# Reading a nanobody's interface with formate dehydrogenase

The target was formate dehydrogenase from Actinomycetota.

Target sequence: MPIETLIRMGQQIALNNGALPPDRAADRIAKHLNAFWTRAMIAELQAFAGTDSGRLDPSLVAALRQLAAGG

Starting nanobody sequence: QVKLEESGGGLVQAGGSLRLSCAASGSVSSITFVGWFRQAPGKEREFVADIEISSGSTYYADSVKGRFTIYRDNYKNTVYLQMNSLKPEDTAVYYCNAYAFITDANYWGQGTQVTVSS

All structures and binding outcomes described here were predicted by computation, and none was measured.

## CDR2 and CDR3 against the target's helices

The first candidate carried Y59V in CDR2 (numbering is sequential along each chain). The binder's Tyr59 lay against the target's Pro21, Asp23 and Arg24 and hydrogen-bonded to Asp23. In simulations of the complex, the variant was predicted to bind less favorably than the starting design, which remained the incumbent. No reliable pose emerged, but valine probably lacked the reach to replace the ring and its hydroxyl.

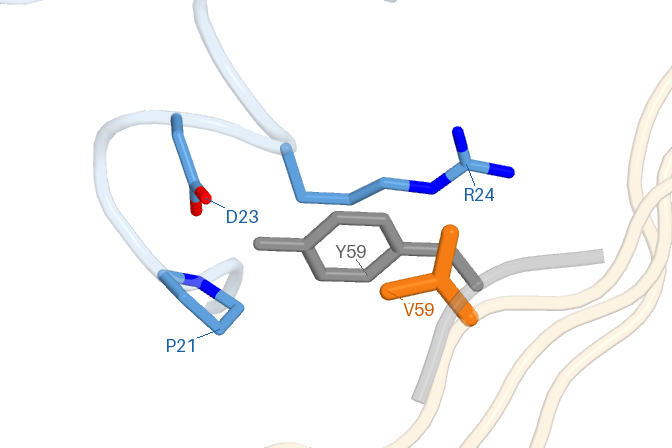
Y59V, with the old side chain in gray, the new one in orange, and the target's Pro21, Asp23 and Arg24 in blue. These views use one predicted model apiece and draw its polar contacts as dashes; some don't hold up in repeat predictions, and the text doesn't count them.

In CDR3, F101L replaced a phenylalanine that touched the target's Lys31, His32 and Phe36. Following this substitution, the nanobody was predicted to bind more strongly, and the candidate became the incumbent. Leu101 kept those neighbors and added a hydrogen bond from its backbone to His32. Elsewhere, the binder's Phe33 and Asp50 gained packing against target Arg24, and its Asp104 against target Ile13. The smaller side chain may have let the nanobody settle closer.

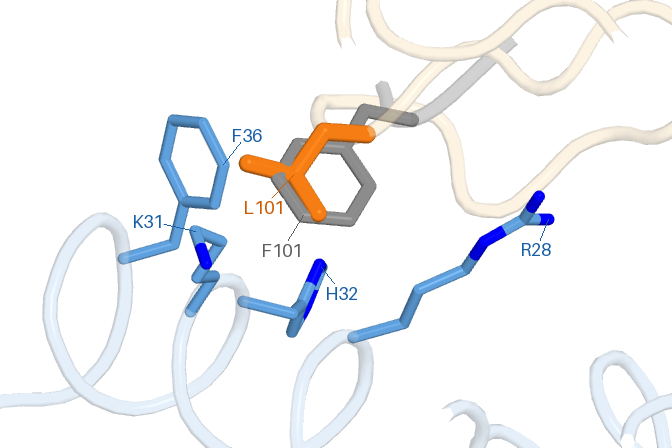
F101L beside the target's Lys31, His32 and Phe36.

N97F changed a CDR3 asparagine that only grazed the target's Arg28. Put simply, it made the modelled nanobody stick far less tightly, and it was dropped. The complex could not be placed with confidence, though there may have been too little room for a bulky ring.

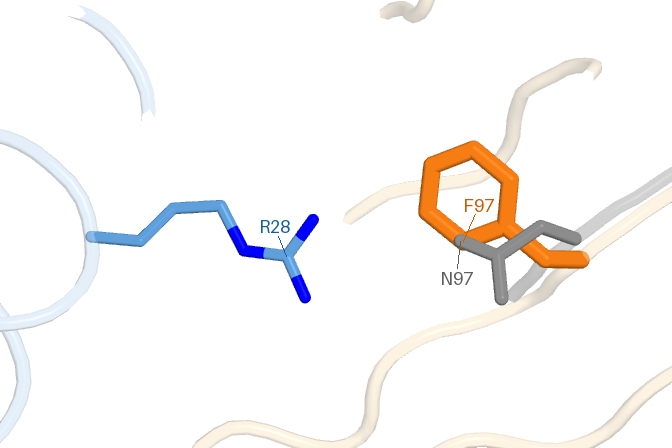
N97F near the target's Arg28.

L101E put a carboxylate where leucine met the target's Lys31, His32 and Phe36. Predicted binding was reduced, so Leu101 stayed. There was no dependable structure to inspect, but the cost of partly burying a charge plausibly outweighed any attraction to Lys31.

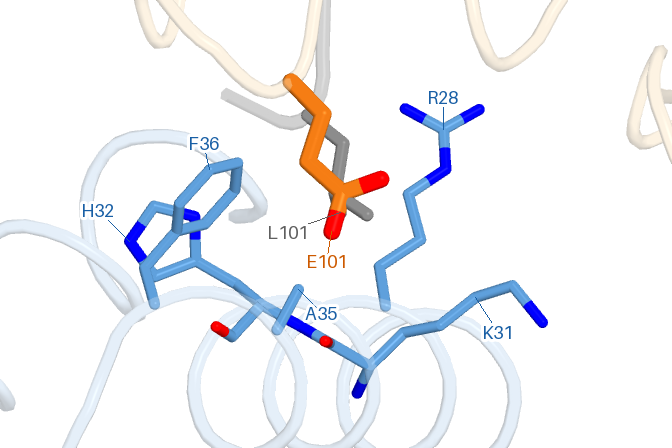
L101E with the target's Lys31, His32 and Phe36.

## Around the target's Arg24, Arg28 and Lys31

F33Y added a hydroxyl to a CDR1 ring that rested on the target's Arg24 and Arg28. In this variant, the computed association was about as strong as in the incumbent, which was retained. Tyr33 still lay on Arg28 and formed a hydrogen bond to target Lys31, but lost the contact with Arg24. The gain and loss may have cancelled.

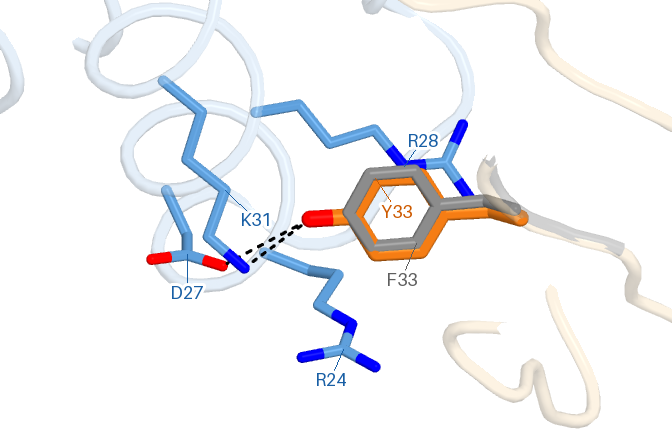
F33Y among the target's Arg24, Arg28 and Lys31.

The next substitution, Y99L, removed a CDR3 tyrosine that contacted the target's Asn17 and Arg28 and hydrogen-bonded to Asn17. The prediction was a much worse binder, and Tyr99 stayed. The new geometry was uncertain, but a branched side chain probably could not reproduce the flat face that a ring offers to arginine and amide groups.

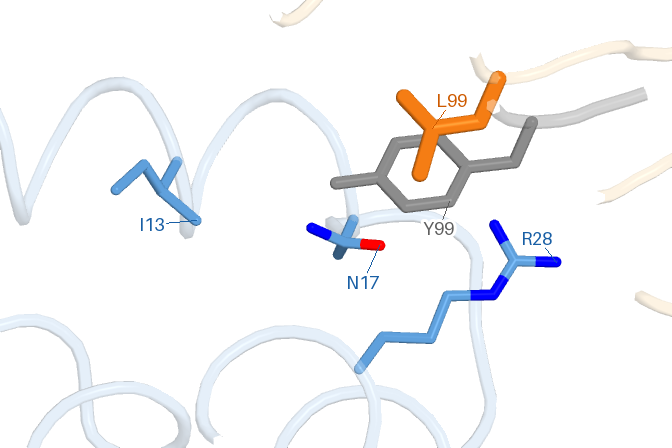
Y99L with the target's Ile13, Asn17 and Arg28.

L101V shortened the side chain lying against the target's Lys31, His32 and Phe36. The variant was predicted to bind about as favorably as the incumbent and was not adopted. Val101 kept Lys31 and His32, including the backbone hydrogen bond, but no longer reached Phe36. The binder's Ile102 also lost Phe36, and its Asp104 lost a backbone hydrogen bond to target Asn16. In apparent compensation, binder Phe33 met target Lys31, and the backbones of binder Ser57 and Ile102 bonded to target Arg24 and His32, respectively.

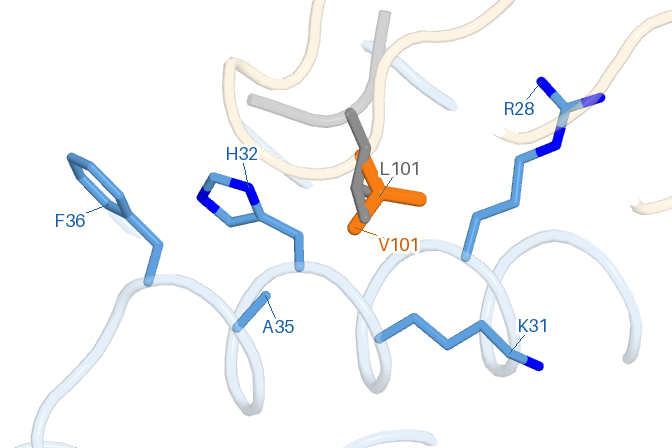
L101V beside the target's Lys31, His32 and Phe36.

Y99D placed a short acid where tyrosine touched the target's Asn17 and Arg28. Following this change, the nanobody was expected to bind more weakly, and the incumbent stood. No trustworthy pose was found. Losing the ring was the likely cost, and attraction to Arg28 might explain why aspartate fared less badly than leucine.

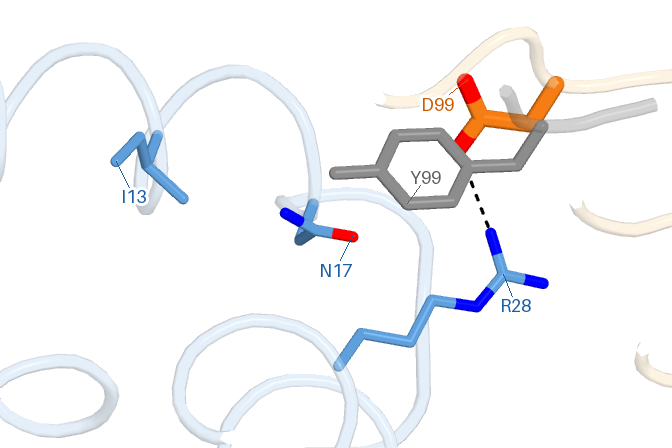
Y99D near the target's Asn17 and Arg28.

In CDR2, D50Q exchanged an aspartate for a longer, neutral amide. Asp50 had formed salt bridges with the target's Arg24 and Arg28 and also pressed against Arg24. The substitution made the nanobody stick much less tightly in the model and was discarded. Its contacts could not be established, but glutamine cannot form salt bridges, which suggested that the charge mattered.

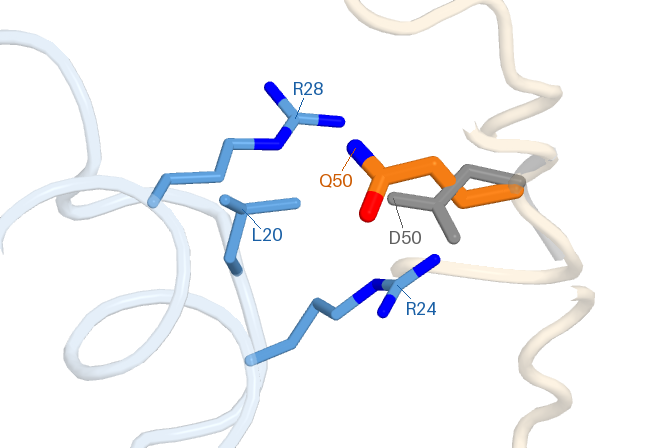
D50Q laid onto the earlier design's pose, with the target's Leu20, Arg24 and Arg28.

D50Y replaced the same arginine-pairing aspartate with a large aromatic residue. Computed binding was sharply reduced, and Asp50 was kept. Although no convincing pose resulted, the outcome implied that a ring was no replacement for a compact negative charge here.

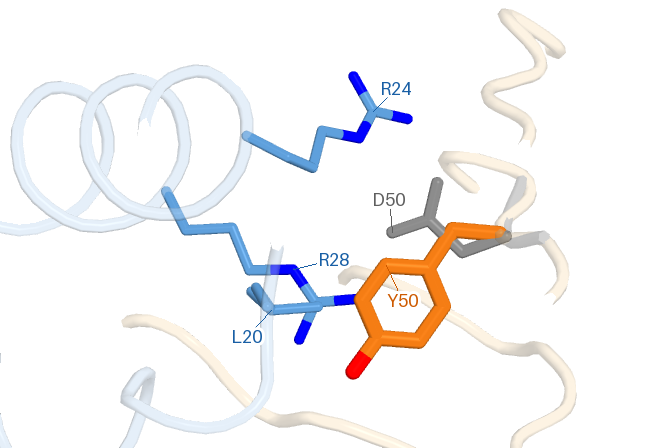
D50Y overlaid on the earlier design's pose, beside the target's Leu20, Arg24 and Arg28.

Y99V put a small, branched residue in place of the ring that met the target's Asn17 and Arg28. In this variant, the predicted association was far weaker than in the incumbent, which carried on unchanged. The arrangement was unresolved, but as with leucine, hydrophobicity alone seemed insufficient.

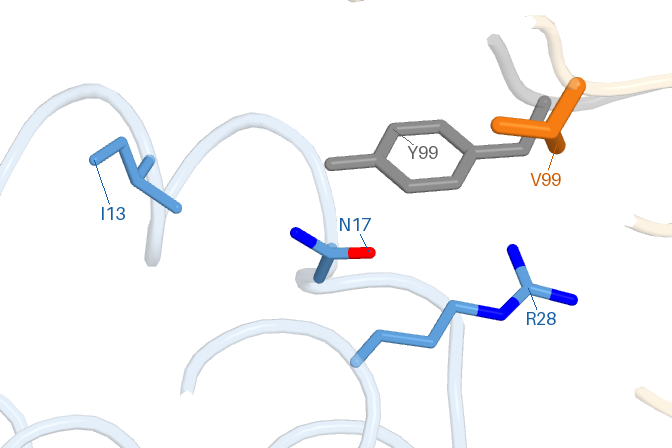
Y99V with the target's Ile13, Asn17 and Arg28.

F33G removed the whole side chain that covered the target's Arg24 and Arg28. The model gave a much worse binder, so Phe33 remained. Without a reliable structure the cause was uncertain, but glycine offered no ring for packing and may also have loosened CDR1.

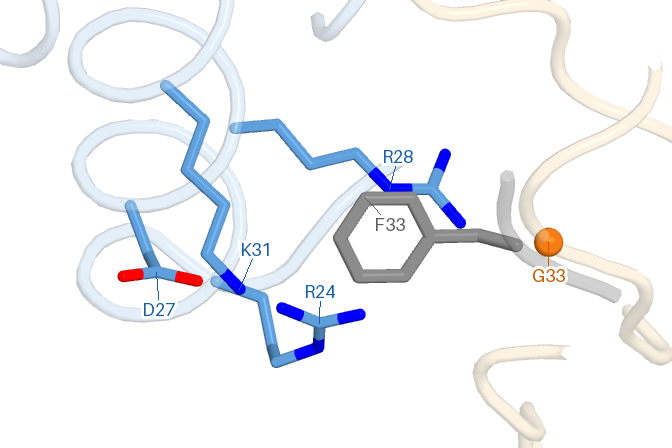
F33G among the target's Arg24, Arg28 and Lys31.

Y59N substituted a small amide for the tyrosine spanning the target's Pro21, Asp23 and Arg24. In simulations, this candidate was predicted to bind less favorably than the incumbent, and it was set aside. It yielded no clear pose. Since polar asparagine and nonpolar valine both fell short, tyrosine's length and broad surface were probably what counted.

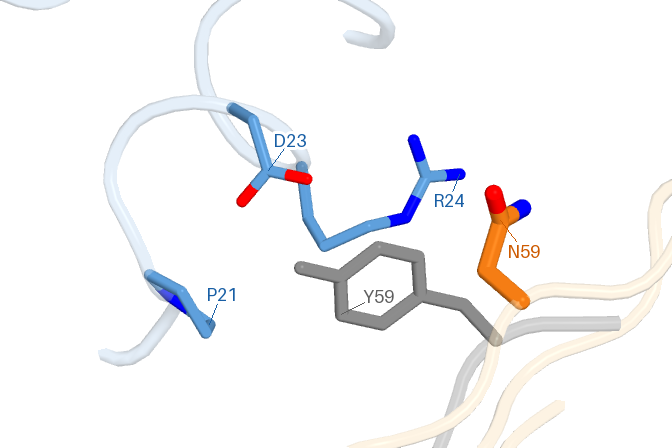
Y59N beside the target's Pro21, Asp23 and Arg24.

## CDR3 near the target's Asn16, His32 and Phe36

L101K introduced a positive charge where leucine contacted the target's Lys31, His32 and Phe36. Following this substitution, the nanobody was predicted to bind far more weakly, and Leu101 was retained. The new contacts could not be assigned. Either charge seemed unwelcome at this position, and repulsion from Lys31 may have made lysine costlier than glutamate.

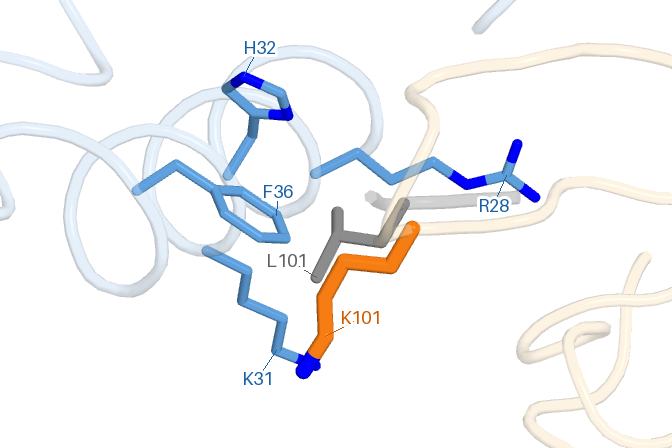
L101K with the target's Lys31, His32 and Phe36.

D104N neutralized an aspartate that touched the target's Ile13 and Asn16 and hydrogen-bonded to Asn16 through both side chain and backbone. Put simply, it made the modelled nanobody stick more tightly, and F101L/D104N became the incumbent. Asn104 kept the packing and the backbone bond but lost the side-chain bond, so the contacts did not explain the gain. A neutral amide may have shed its surrounding water more easily than a carboxylate.

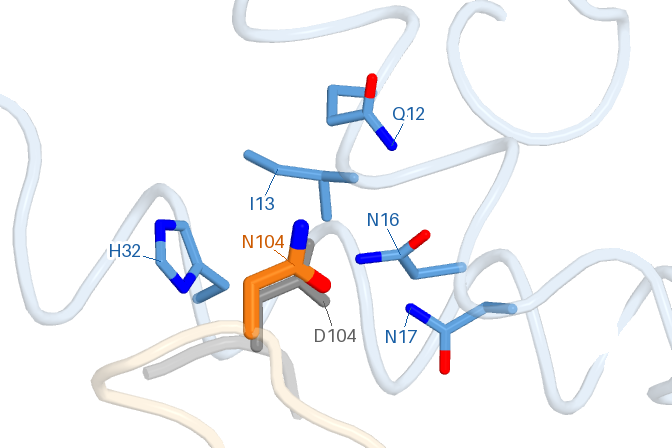
D104N near the target's Gln12, Ile13 and Asn16.

N104R placed a long, positive side chain where asparagine lay against the target's Ile13 and Asn16. Predicted binding was essentially unaltered, and Asn104 stayed. Arg104 touched both residues and reached target His32, but the backbone hydrogen bond to Asn16 disappeared. The position seemed to tolerate extra bulk and a positive charge.

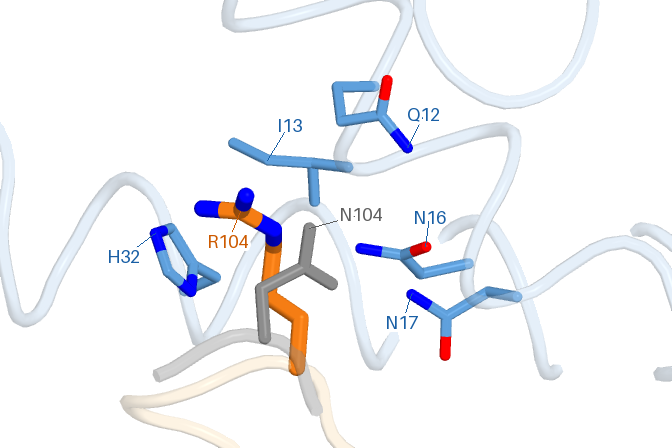
N104R with the target's Ile13, Asn16 and His32.

I102R exchanged an isoleucine resting on the target's Phe36 for arginine. In this variant, the computed association was far stronger than in the incumbent, and the substitution was carried forward. Arg102 also rested on Phe36, with no new partner to account for so large a change. A cation–π attraction between arginine and the aromatic ring was one possible reason.

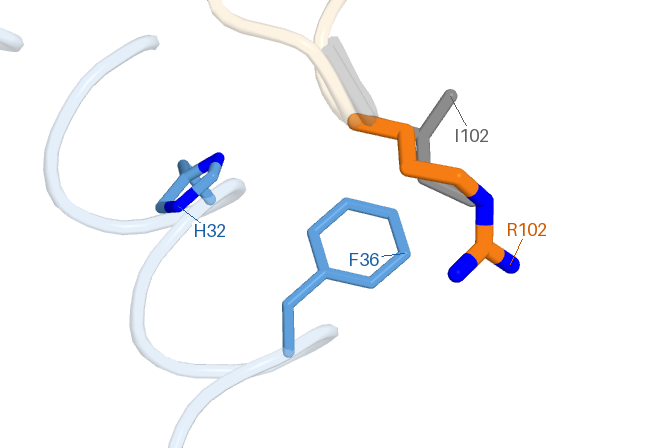
I102R beside the target's His32 and Phe36.

Y99F removed the hydroxyl from the tyrosine that contacted the target's Asn17 and Arg28. The prediction was little change in binding, so Tyr99 was kept. Phe99 preserved both packing contacts without the hydrogen bond to Asn17. Binder Phe33 gained contact with target Lys31, while binder Asn104 traded a hydrogen bond to the backbone of target Gln12 for packing and a hydrogen bond with target His32. Set beside leucine, valine and aspartate, this result suggested that the ring mattered more than its hydroxyl.

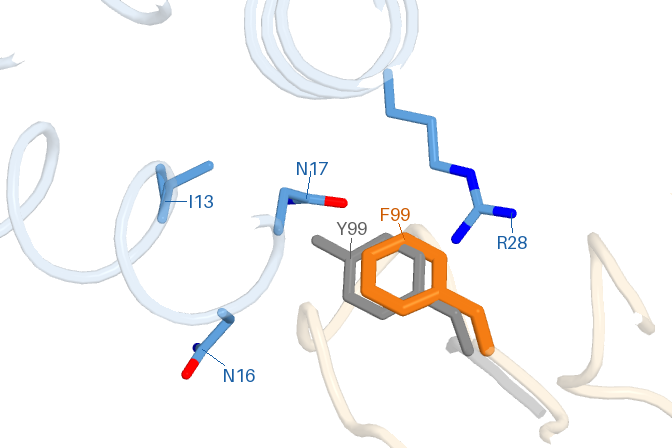
Y99F near the target's Asn17 and Arg28.

N104S shortened an asparagine that touched the target's Ile13 and Asn16 and bonded to the backbone of target Gln12. The variant was expected to bind about as favorably as the incumbent, which stayed in place. Ser104 lost the Gln12 bond and the packing against Asn16, but kept Ile13 and hydrogen-bonded to Asn16 through both backbone and side chain. Binder Phe33 also gained contact with target Lys31. With asparagine, arginine and serine performing alike, the earlier gain at this position probably came from removing the negative charge.

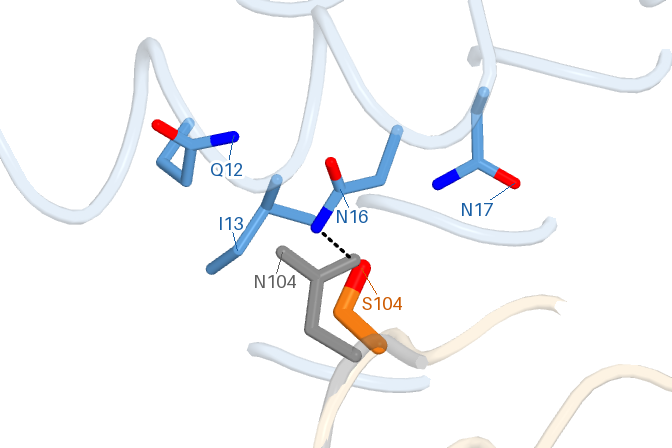
N104S with the target's Gln12, Ile13 and Asn16.

## The whole interface

The best design was F101L/I102R/D104N. It had a confidently modelled interface and was predicted to bind far more strongly than the starting nanobody.

Final sequence: QVKLEESGGGLVQAGGSLRLSCAASGSVSSITFVGWFRQAPGKEREFVADIEISSGSTYYADSVKGRFTIYRDNYKNTVYLQMNSLKPEDTAVYYCNAYALRTNANYWGQGTQVTVSS

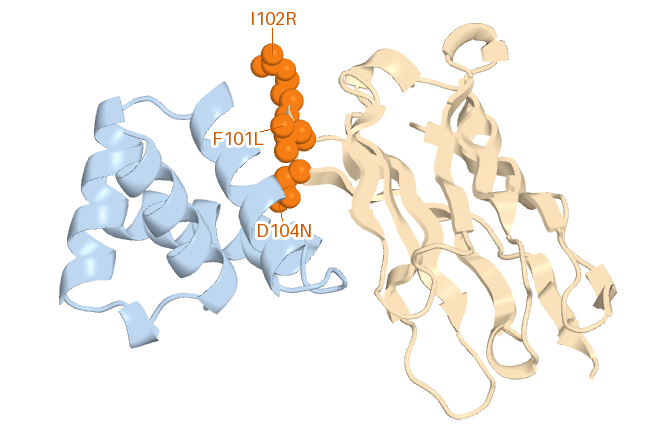
The final complex, with the target in pale blue, the binder in pale orange, and the side chains of F101L/I102R/D104N as orange spheres.

Around the target's Arg24 and Arg28, the predictions favored a compact acid accompanied by aromatic rings. That meant aspartate at binder position 50, phenylalanine or tyrosine at 33 and 99, and tyrosine at 59. The binder's Phe37 and Phe47 covered the target's loop from Ala19 to Pro21, and its Asn106 bonded to the backbone of target Asn16, but these positions were never varied.

Along the target's Lys31, His32 and Phe36, the predictions favored a modest aliphatic residue, leucine or valine, at binder position 101 and arginine at 102. Near target Ile13 and Asn16, they favored a polar residue without negative charge at 104. They argued against replacing the binder's Asp50 with a neutral residue, removing the rings at 33, 59 or 99, placing either charge at 101, or introducing a bulky ring at 97.